The target, a DUF2383 domain-containing protein from Sphingobacteriales: MKSINVKQITNLHNDALRGLDFYAQELTILQERLEEIAADNTGKEVLEKVEHFQNQFIIHRQQIDDLRHYLHANLKTIEVQITENTGFVTESSLDKNKNLYEQYVTEENIFNEMHHEFNRFAAEWM

The starting binder, a 63-residue minibinder: MSEREKLRKLAKEAVRELFEAYEKLLRAIYKLARAGAPREEIEELKRRVWEYFREQVKKVKEL

Backbone model:
Amino acid sequence: MKSINVKQITNLHNDALRGLDFYAQELTILQERLEEIAADNTGKEVLEKVEHFQNQFIIHRQQIDDLRHYLHANLKTIEVQITENTGFVTESSLDKNKNLYEQYVTEENIFNEMHHEFNRFAAEWM
Amino acid sequence: MSEREKLRKLAKEAVRELFEAYEKLLRAIYKLARAGAPREEIEELKRRVWEYFREQVKKVKEL
């Protein structure tokens, strides 16, 4: 508690938001590549894999959007607490920051695994 | 195995290796983004790197 100040909490939220923004940009690029592969390949095997990755991009988009929403909401809550409570931040907001950052790290790992799998697929069919 | 078949197999492996190199470059760019590098510069760098990489993949497949 006392080892984390408001600036450190804000830095952790912004760090996660920058990472999520990077991955949101990546999903747009990955979608374009997926569409190019689908346009050039008509086989059943390829199209089943295209559907798999399409579903993965949707799932990751939702998780990224949810995490960005919750991180922004927690930042706003902290800003209100600072203004209304003379610079104090509640224990609940600190715990939520820790939990959201852990969810971001989990998403980072799973996204990178999916991205690697997609690149192996792209190397074969692109 | 014919020389053409050998070249085709090596080209496929080279494309795979190019994607792996691209992944490493993206991770380096990601570290810059996490460190707070401007969003516009990150987006431009990602675009330039992908365009270069895509062109190399295309050239390898034409061998």

The binder's two helices lie across a mostly helical site, spanning target residues Asp15 to Glu36 and Tyr101 to Met126. All structures and binding effects here are computed, not measured. Each design makes swaps in the current lead, the best binder so far.

## Design 1

Do aspartate in place of Glu23 and serine in place of Tyr30 strengthen binding?

Prediction: No, binding gets weaker. Tyr30 rests against target Gly19, Phe22 and Tyr23 and hydrogen-bonds to Tyr104 and Glu108; little serine keeps only Phe22. The shorter aspartate still bonds to target His116 but trades Asn119 for His115.

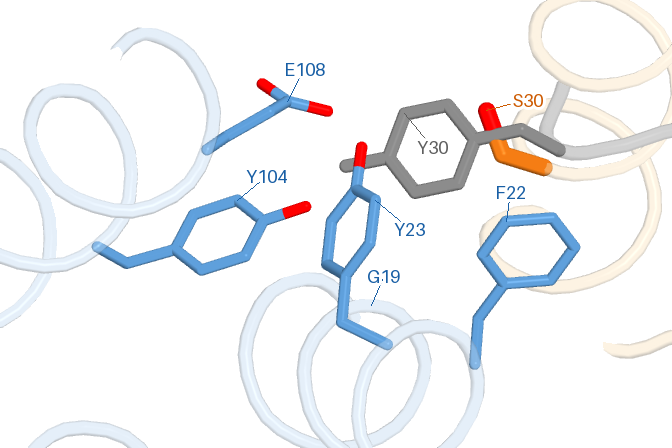
Serine (orange) in place of Tyr30 (gray), with target Phe22, Tyr104 and Glu108 (blue). Here and below, any dashes link polar atoms that lie close in one sampled model; the text follows the consensus of the predictions, so the two can differ.

## Design 2

Are leucine in place of Lys46 and tyrosine in place of Arg54 likely to harm binding?

Prediction: Yes, likely harmful. Lys46 and Arg54 form salt bridges with target Glu26 and Glu36, respectively. Both bridges go, and new packing against target Ile29 and Met126 apparently cannot compensate.

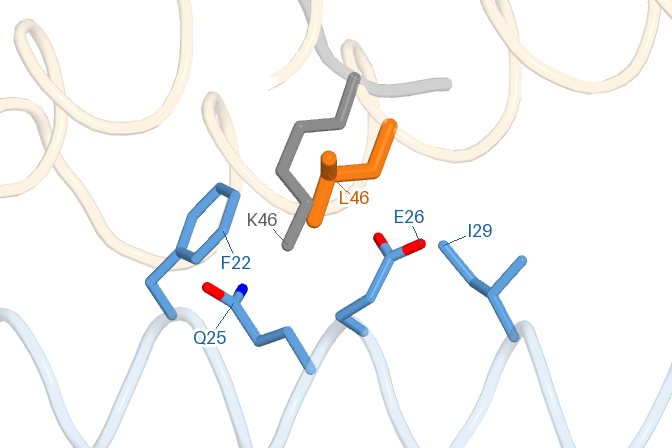
Leucine in place of Lys46, with target Phe22, Glu26 and Ile29.

## Design 3

Would proline in place of Leu25 and aspartate in place of Leu26 make a stronger or weaker candidate?

Prediction: Far weaker, it seems, with no reliable placement on the target. Leu25 makes no lasting contact, but proline may disrupt its helix. Aspartate would bring negative charge near target Glu26.

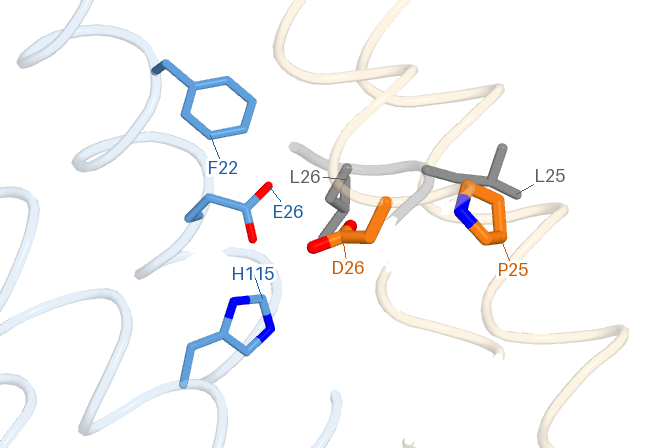
Proline and aspartate in place of Leu25 and Leu26, with target Phe22, Glu26 and His115.

## Design 4

Do arginine in place of Gly36 and threonine in place of Val57 strengthen binding?

Prediction: No, binding gets much weaker, and no dependable complex emerges. The original residues only graze target Arg18 and Met126, so contacts explain little. The binder's loop may need glycine's flexibility.

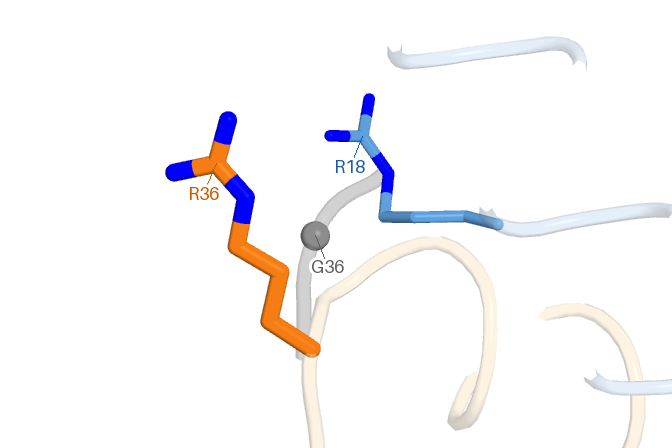
Arginine in place of Gly36, with target Arg18.

## Design 5

Are threonine in place of Glu23 and methionine in place of Lys61 likely to hurt binding?

Prediction: Yes, likely very harmful, leaving the binder's position uncertain. Threonine may be too short for Glu23's bonds to target His116 and Asn119, and methionine cannot donate lysine's hydrogen bond to the target's Met126 backbone.

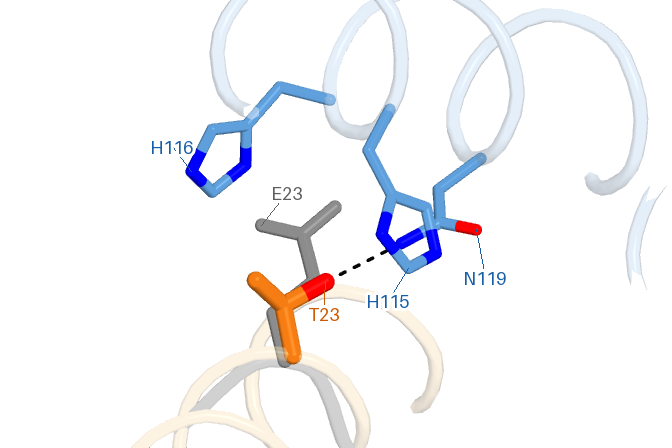
Threonine in place of Glu23, with target His116 and Asn119.

## Design 6

Would tryptophan in place of Lys46 and lysine in place of Arg54 give a stronger or weaker binder?

Prediction: Much weaker, it seems, without a convincing fit. Tryptophan may crowd the space Lys46 occupies among target Phe22, Gln25 and Glu26, while lysine may reach target Glu36 less easily than arginine.

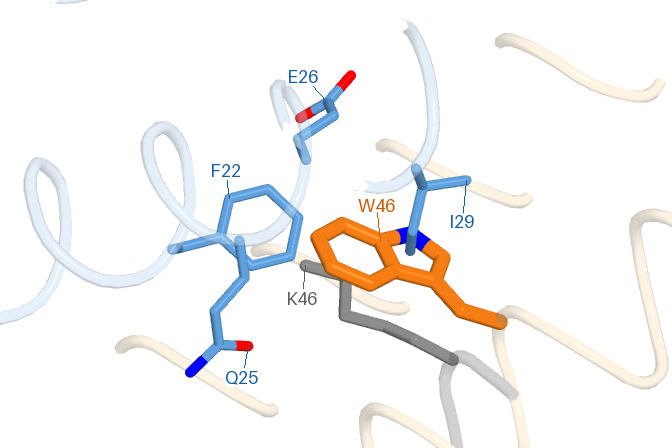
Tryptophan in place of Lys46, with target Phe22, Gln25 and Glu26.

## Design 7

Do glutamate in place of Lys46 and valine in place of Trp50 improve binding?

Prediction: No, binding weakens. The salt bridge to target Glu26 becomes a presumably repulsive meeting of negative charges. Valine touches target Ile29 but gives up tryptophan's packing against Arg33 and Met126.

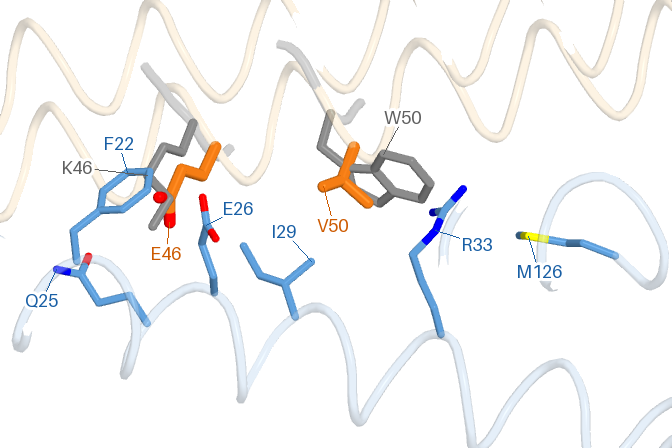
Glutamate and valine in place of Lys46 and Trp50, with target Glu26, Ile29 and Arg33.

## Design 8

Are asparagine in place of Leu26 and tyrosine in place of Arg54 likely to harm binding?

Prediction: Yes, likely severely; the binder finds no clear seat. Asparagine puts a polar group near the target's Phe22 ring, and tyrosine cannot keep the salt bridge to target Glu36. Either could contribute.

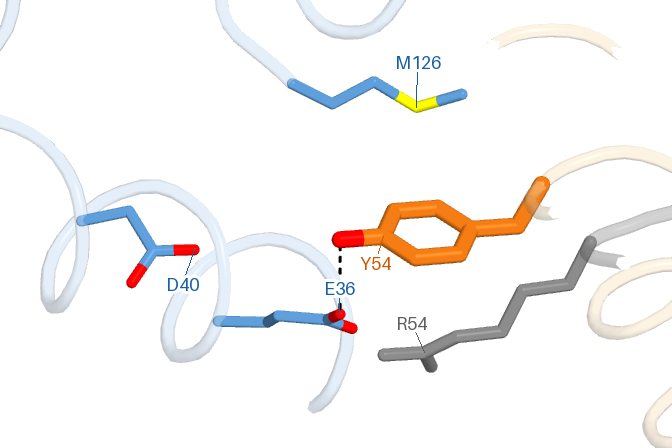
Tyrosine in place of Arg54, with target Glu36 and Met126.

## Design 9

Would lysine in place of Arg34 and aspartate in place of Arg54 make a stronger or weaker candidate?

Prediction: Far weaker, it seems, with the complex unresolved. Arg34 pairs with target Asp15 and Glu108 and hydrogen-bonds to Tyr101 and Tyr104, a network lysine's single amino group probably cannot sustain. Aspartate may also repel target Glu36.

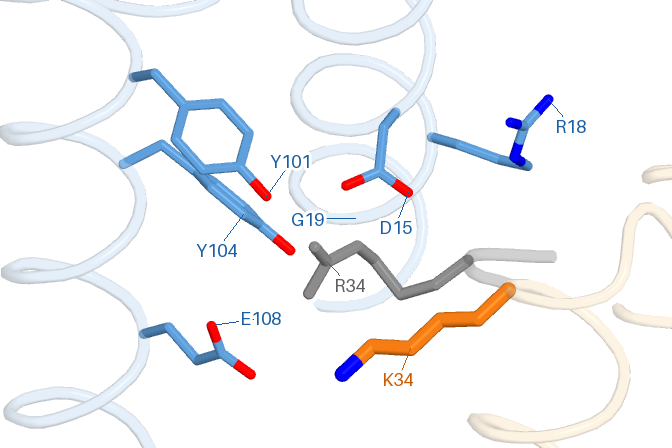
Lysine in place of Arg34, with target Asp15, Tyr104 and Glu108.

## Design 10

Do histidine in place of Leu26 and asparagine in place of Arg34 strengthen binding?

Prediction: No, binding gets far weaker, and the docking is unreliable. Asparagine lacks the charge and length that link arginine to target Asp15 and Glu108. Histidine may be too polar beside target Phe22.

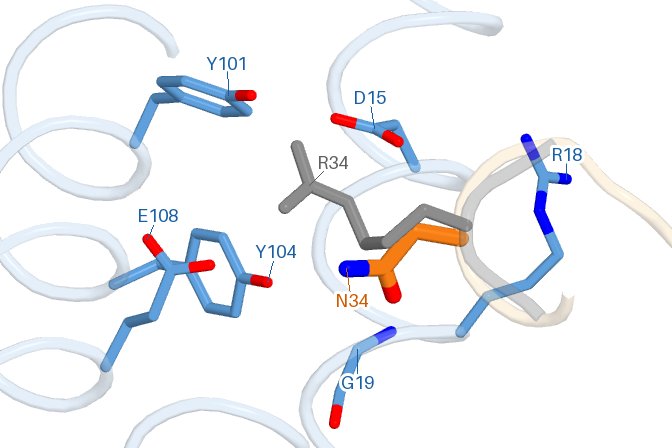
Asparagine in place of Arg34, overlaid on the current lead's pose, with target Asp15 and Glu108.

## Design 11

Is tryptophan in place of both Val15 and Ile42 likely to harm binding?

Prediction: Yes, likely very harmful, with no credible bound arrangement. Val15 sits against target Ala123 and Ile42 against target Phe22; one or both spots may lack room for a double ring.

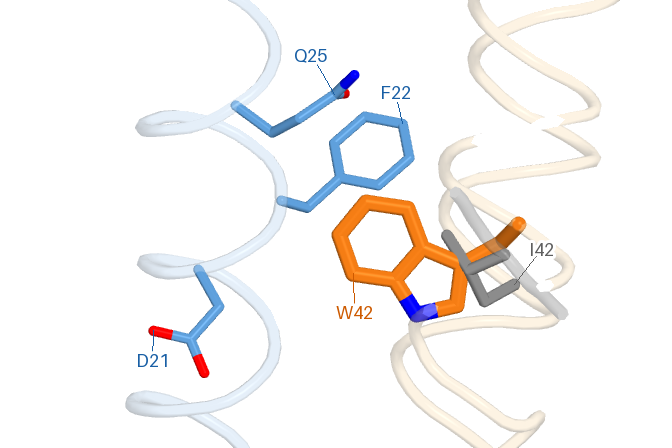
Tryptophan in place of Ile42, with target Asp21, Phe22 and Gln25.

## Design 12

Would asparagine in place of Tyr22 and glutamate in place of Arg54 give a stronger or weaker binder?

Prediction: Much weaker, it seems, and its placement is doubtful. Asparagine probably falls short of target Arg33, which tyrosine touches and hydrogen-bonds to. Glutamate would face target Glu36 with a like charge.

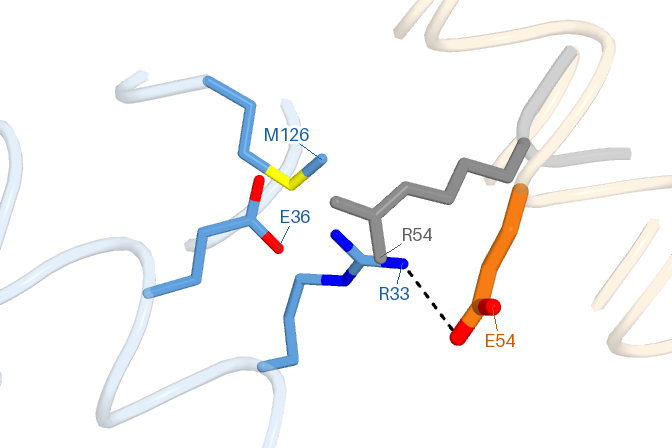
Glutamate in place of Arg54, with target Arg33 and Glu36.

## Design 13

Do glycine in place of Arg34 and aspartate in place of Glu43 tighten binding?

Prediction: No, binding weakens sharply, with no trustworthy complex. Glycine removes the side chain bridging target Asp15 and Glu108 and may loosen the helix. Glu43 only brushes target Gln25, though its swap may contribute too.

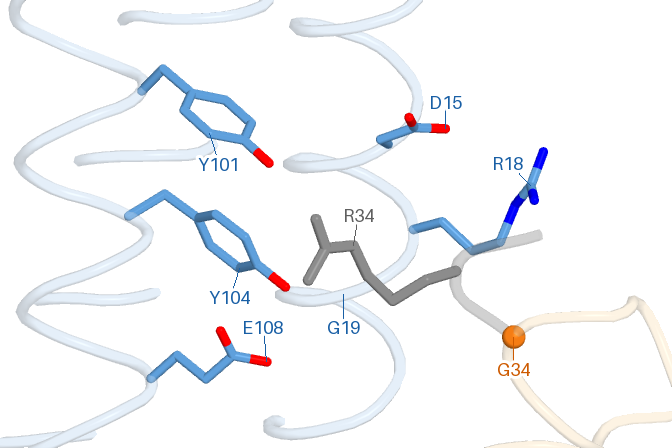
Glycine in place of Arg34, with target Asp15 and Glu108.

## Design 14

Are glutamine in place of Glu23 and tryptophan in place of Ala35 likely to hurt binding?

Prediction: Yes, likely badly, leaving the fit undetermined. Neutral glutamine may bond less strongly to target His116 and Asn119, and tryptophan may crowd target Arg18, which alanine just skims.

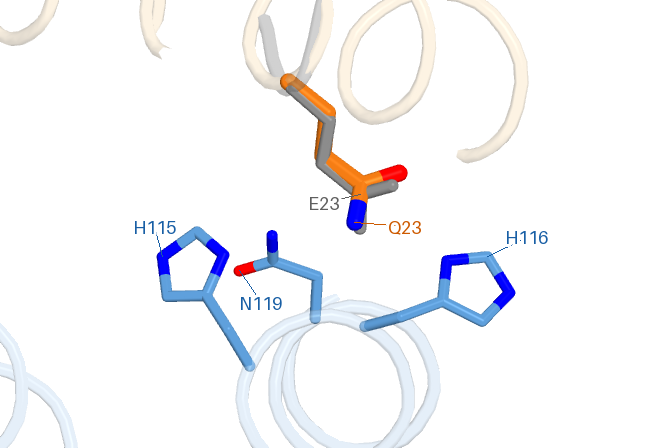
Glutamine in place of Glu23, overlaid on the current lead's pose, with target His116 and Asn119.

## Design 15

Would aspartate in place of Glu23 and glutamate in place of Arg34 make a stronger or weaker candidate?

Prediction: Far weaker, it seems, with no settled position. Target Asp15 and Glu108, which attract arginine, probably repel glutamate. Aspartate also shortens the reach toward target Asn119.

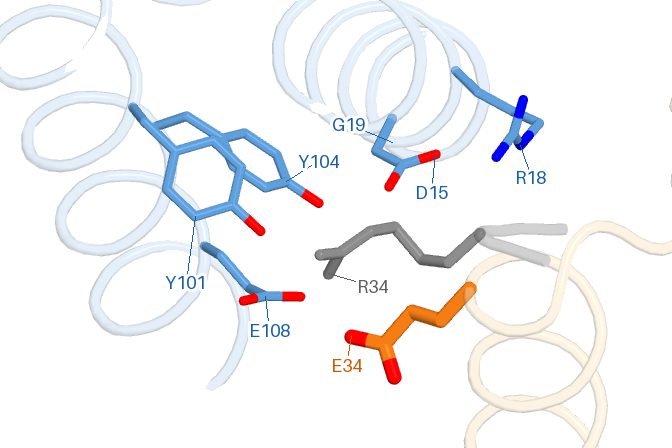
Glutamate in place of Arg34, with target Asp15 and Glu108.

## Design 16

Do glutamine in place of Lys46 and arginine in place of Lys61 strengthen binding?

Prediction: Yes, they strengthen it greatly. Glutamine keeps lysine's bond to the target's Phe22 backbone and exchanges the salt bridge with target Glu26 for a hydrogen bond. Arginine's branched tip bonds to the target backbone at Ala123 as well as Met126. Binder Tyr22 also shifts its hydrogen bond from target Arg33 to Glu26. Either swap could drive the gain, and both enter the current lead.

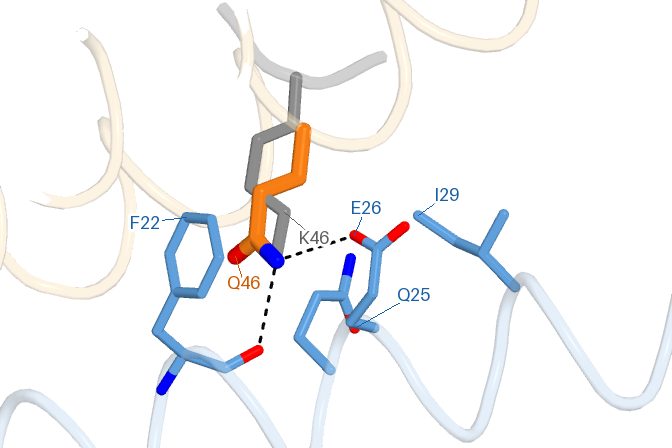
Glutamine in place of Lys46, with target Phe22, Gln25 and Glu26.

## Design 17

Are leucine in place of Phe19 and arginine in place of Glu23 likely to harm binding?

Prediction: Yes, likely harmful. Leucine retains packing against target Asn119, Ala122 and Ala123, but arginine loses the hydrogen bonds to His116 and Asn119, plausibly because it cannot accept them. A new salt bridge from binder Lys12 to target Glu124 does not rescue the design.

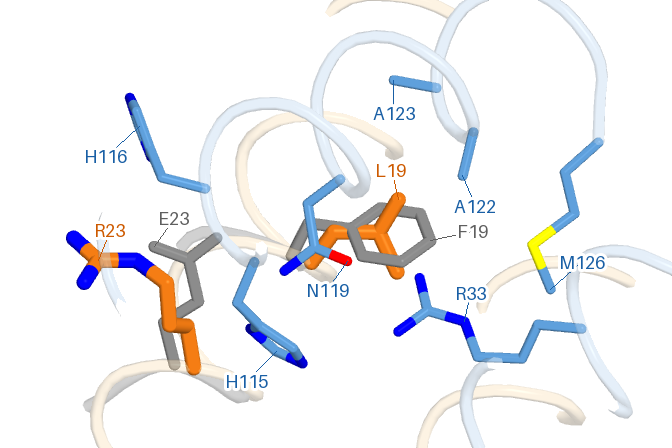
Leucine and arginine in place of Phe19 and Glu23, with target His116, Asn119 and Ala123.

## Design 18

Would tryptophan in place of Ile42 and glutamate in place of Arg47 give a stronger or weaker binder?

Prediction: Much weaker, it seems. Tryptophan extends its contact beyond target Phe22 to Asp21 and Gln25, yet touching more need not mean fitting better. Glutamate trades a salt bridge with target Glu32 for a hydrogen bond to Gln25, possibly a poor exchange.

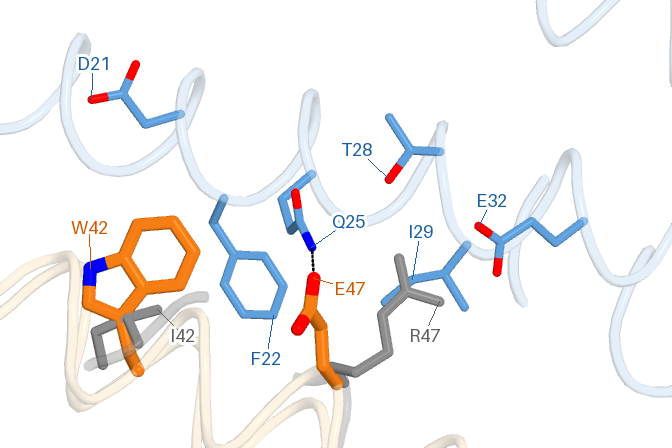
Tryptophan and glutamate in place of Ile42 and Arg47, with target Phe22, Gln25 and Glu32.

## Design 19

Do phenylalanine in place of Leu26 and alanine in place of Trp50 strengthen binding?

Prediction: Yes, binding gets stronger. Leucine lies against target Phe22 alone, whereas phenylalanine also reaches Tyr23, Glu26 and His115, apparently filling spare room. Alanine gives up packing against target Arg33 and Met126, keeps Ile29, and gains a backbone hydrogen bond with Arg33. Neither swap is tested alone, and both are kept.

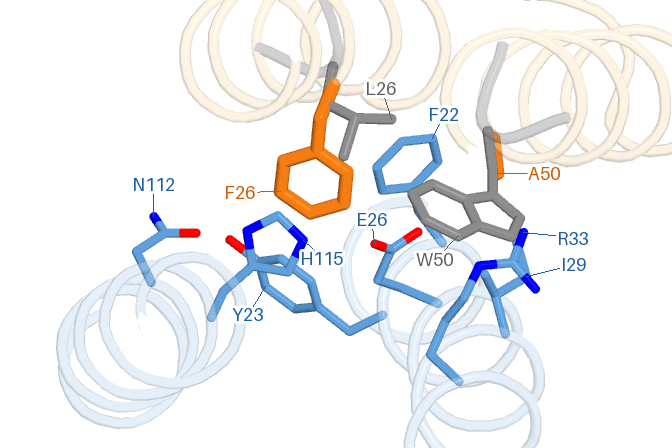
Phenylalanine and alanine in place of Leu26 and Trp50, with target Phe22, Tyr23, Ile29 and His115.

## What the target wants

The best design overall carries Phe26, Gln46, Ala50 and Arg61, and is predicted to bind far better than the start, with a confidently modelled interface: MSEREKLRKLAKEAVRELFEAYEKLFRAIYKLARAGAPREEIEELQRRVAEYFREQVKKVREL

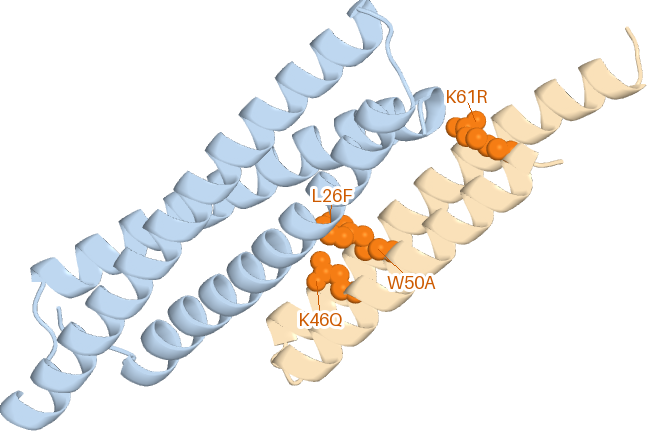
The final complex, target pale blue and binder pale orange, with changed side chains as orange spheres.

Because the swaps come in pairs, lessons about single positions are inferences. On the binder's first helix, the predictions favor glutamate at 23 for target His116 and Asn119, aromatic rings at 26 and 30 around target Phe22 and Tyr23, and arginine at 34 for target Asp15 and Glu108.

On the second helix, they favor isoleucine at 42 against target Phe22, glutamine at 46 bonding to target Gln25 and Glu26, and a small alanine at 50 when binder Phe26 accompanies it. Arginines suit positions 47, 54 and 61, meeting target Glu32, Glu36 and the backbone near the target's end.

The predictions argue against acids facing the target's acids, any tested replacement of binder Glu23, Arg34 or Arg54, polar residues at 26, proline within the first helix, and tryptophan at 15, 35, 42 or 46.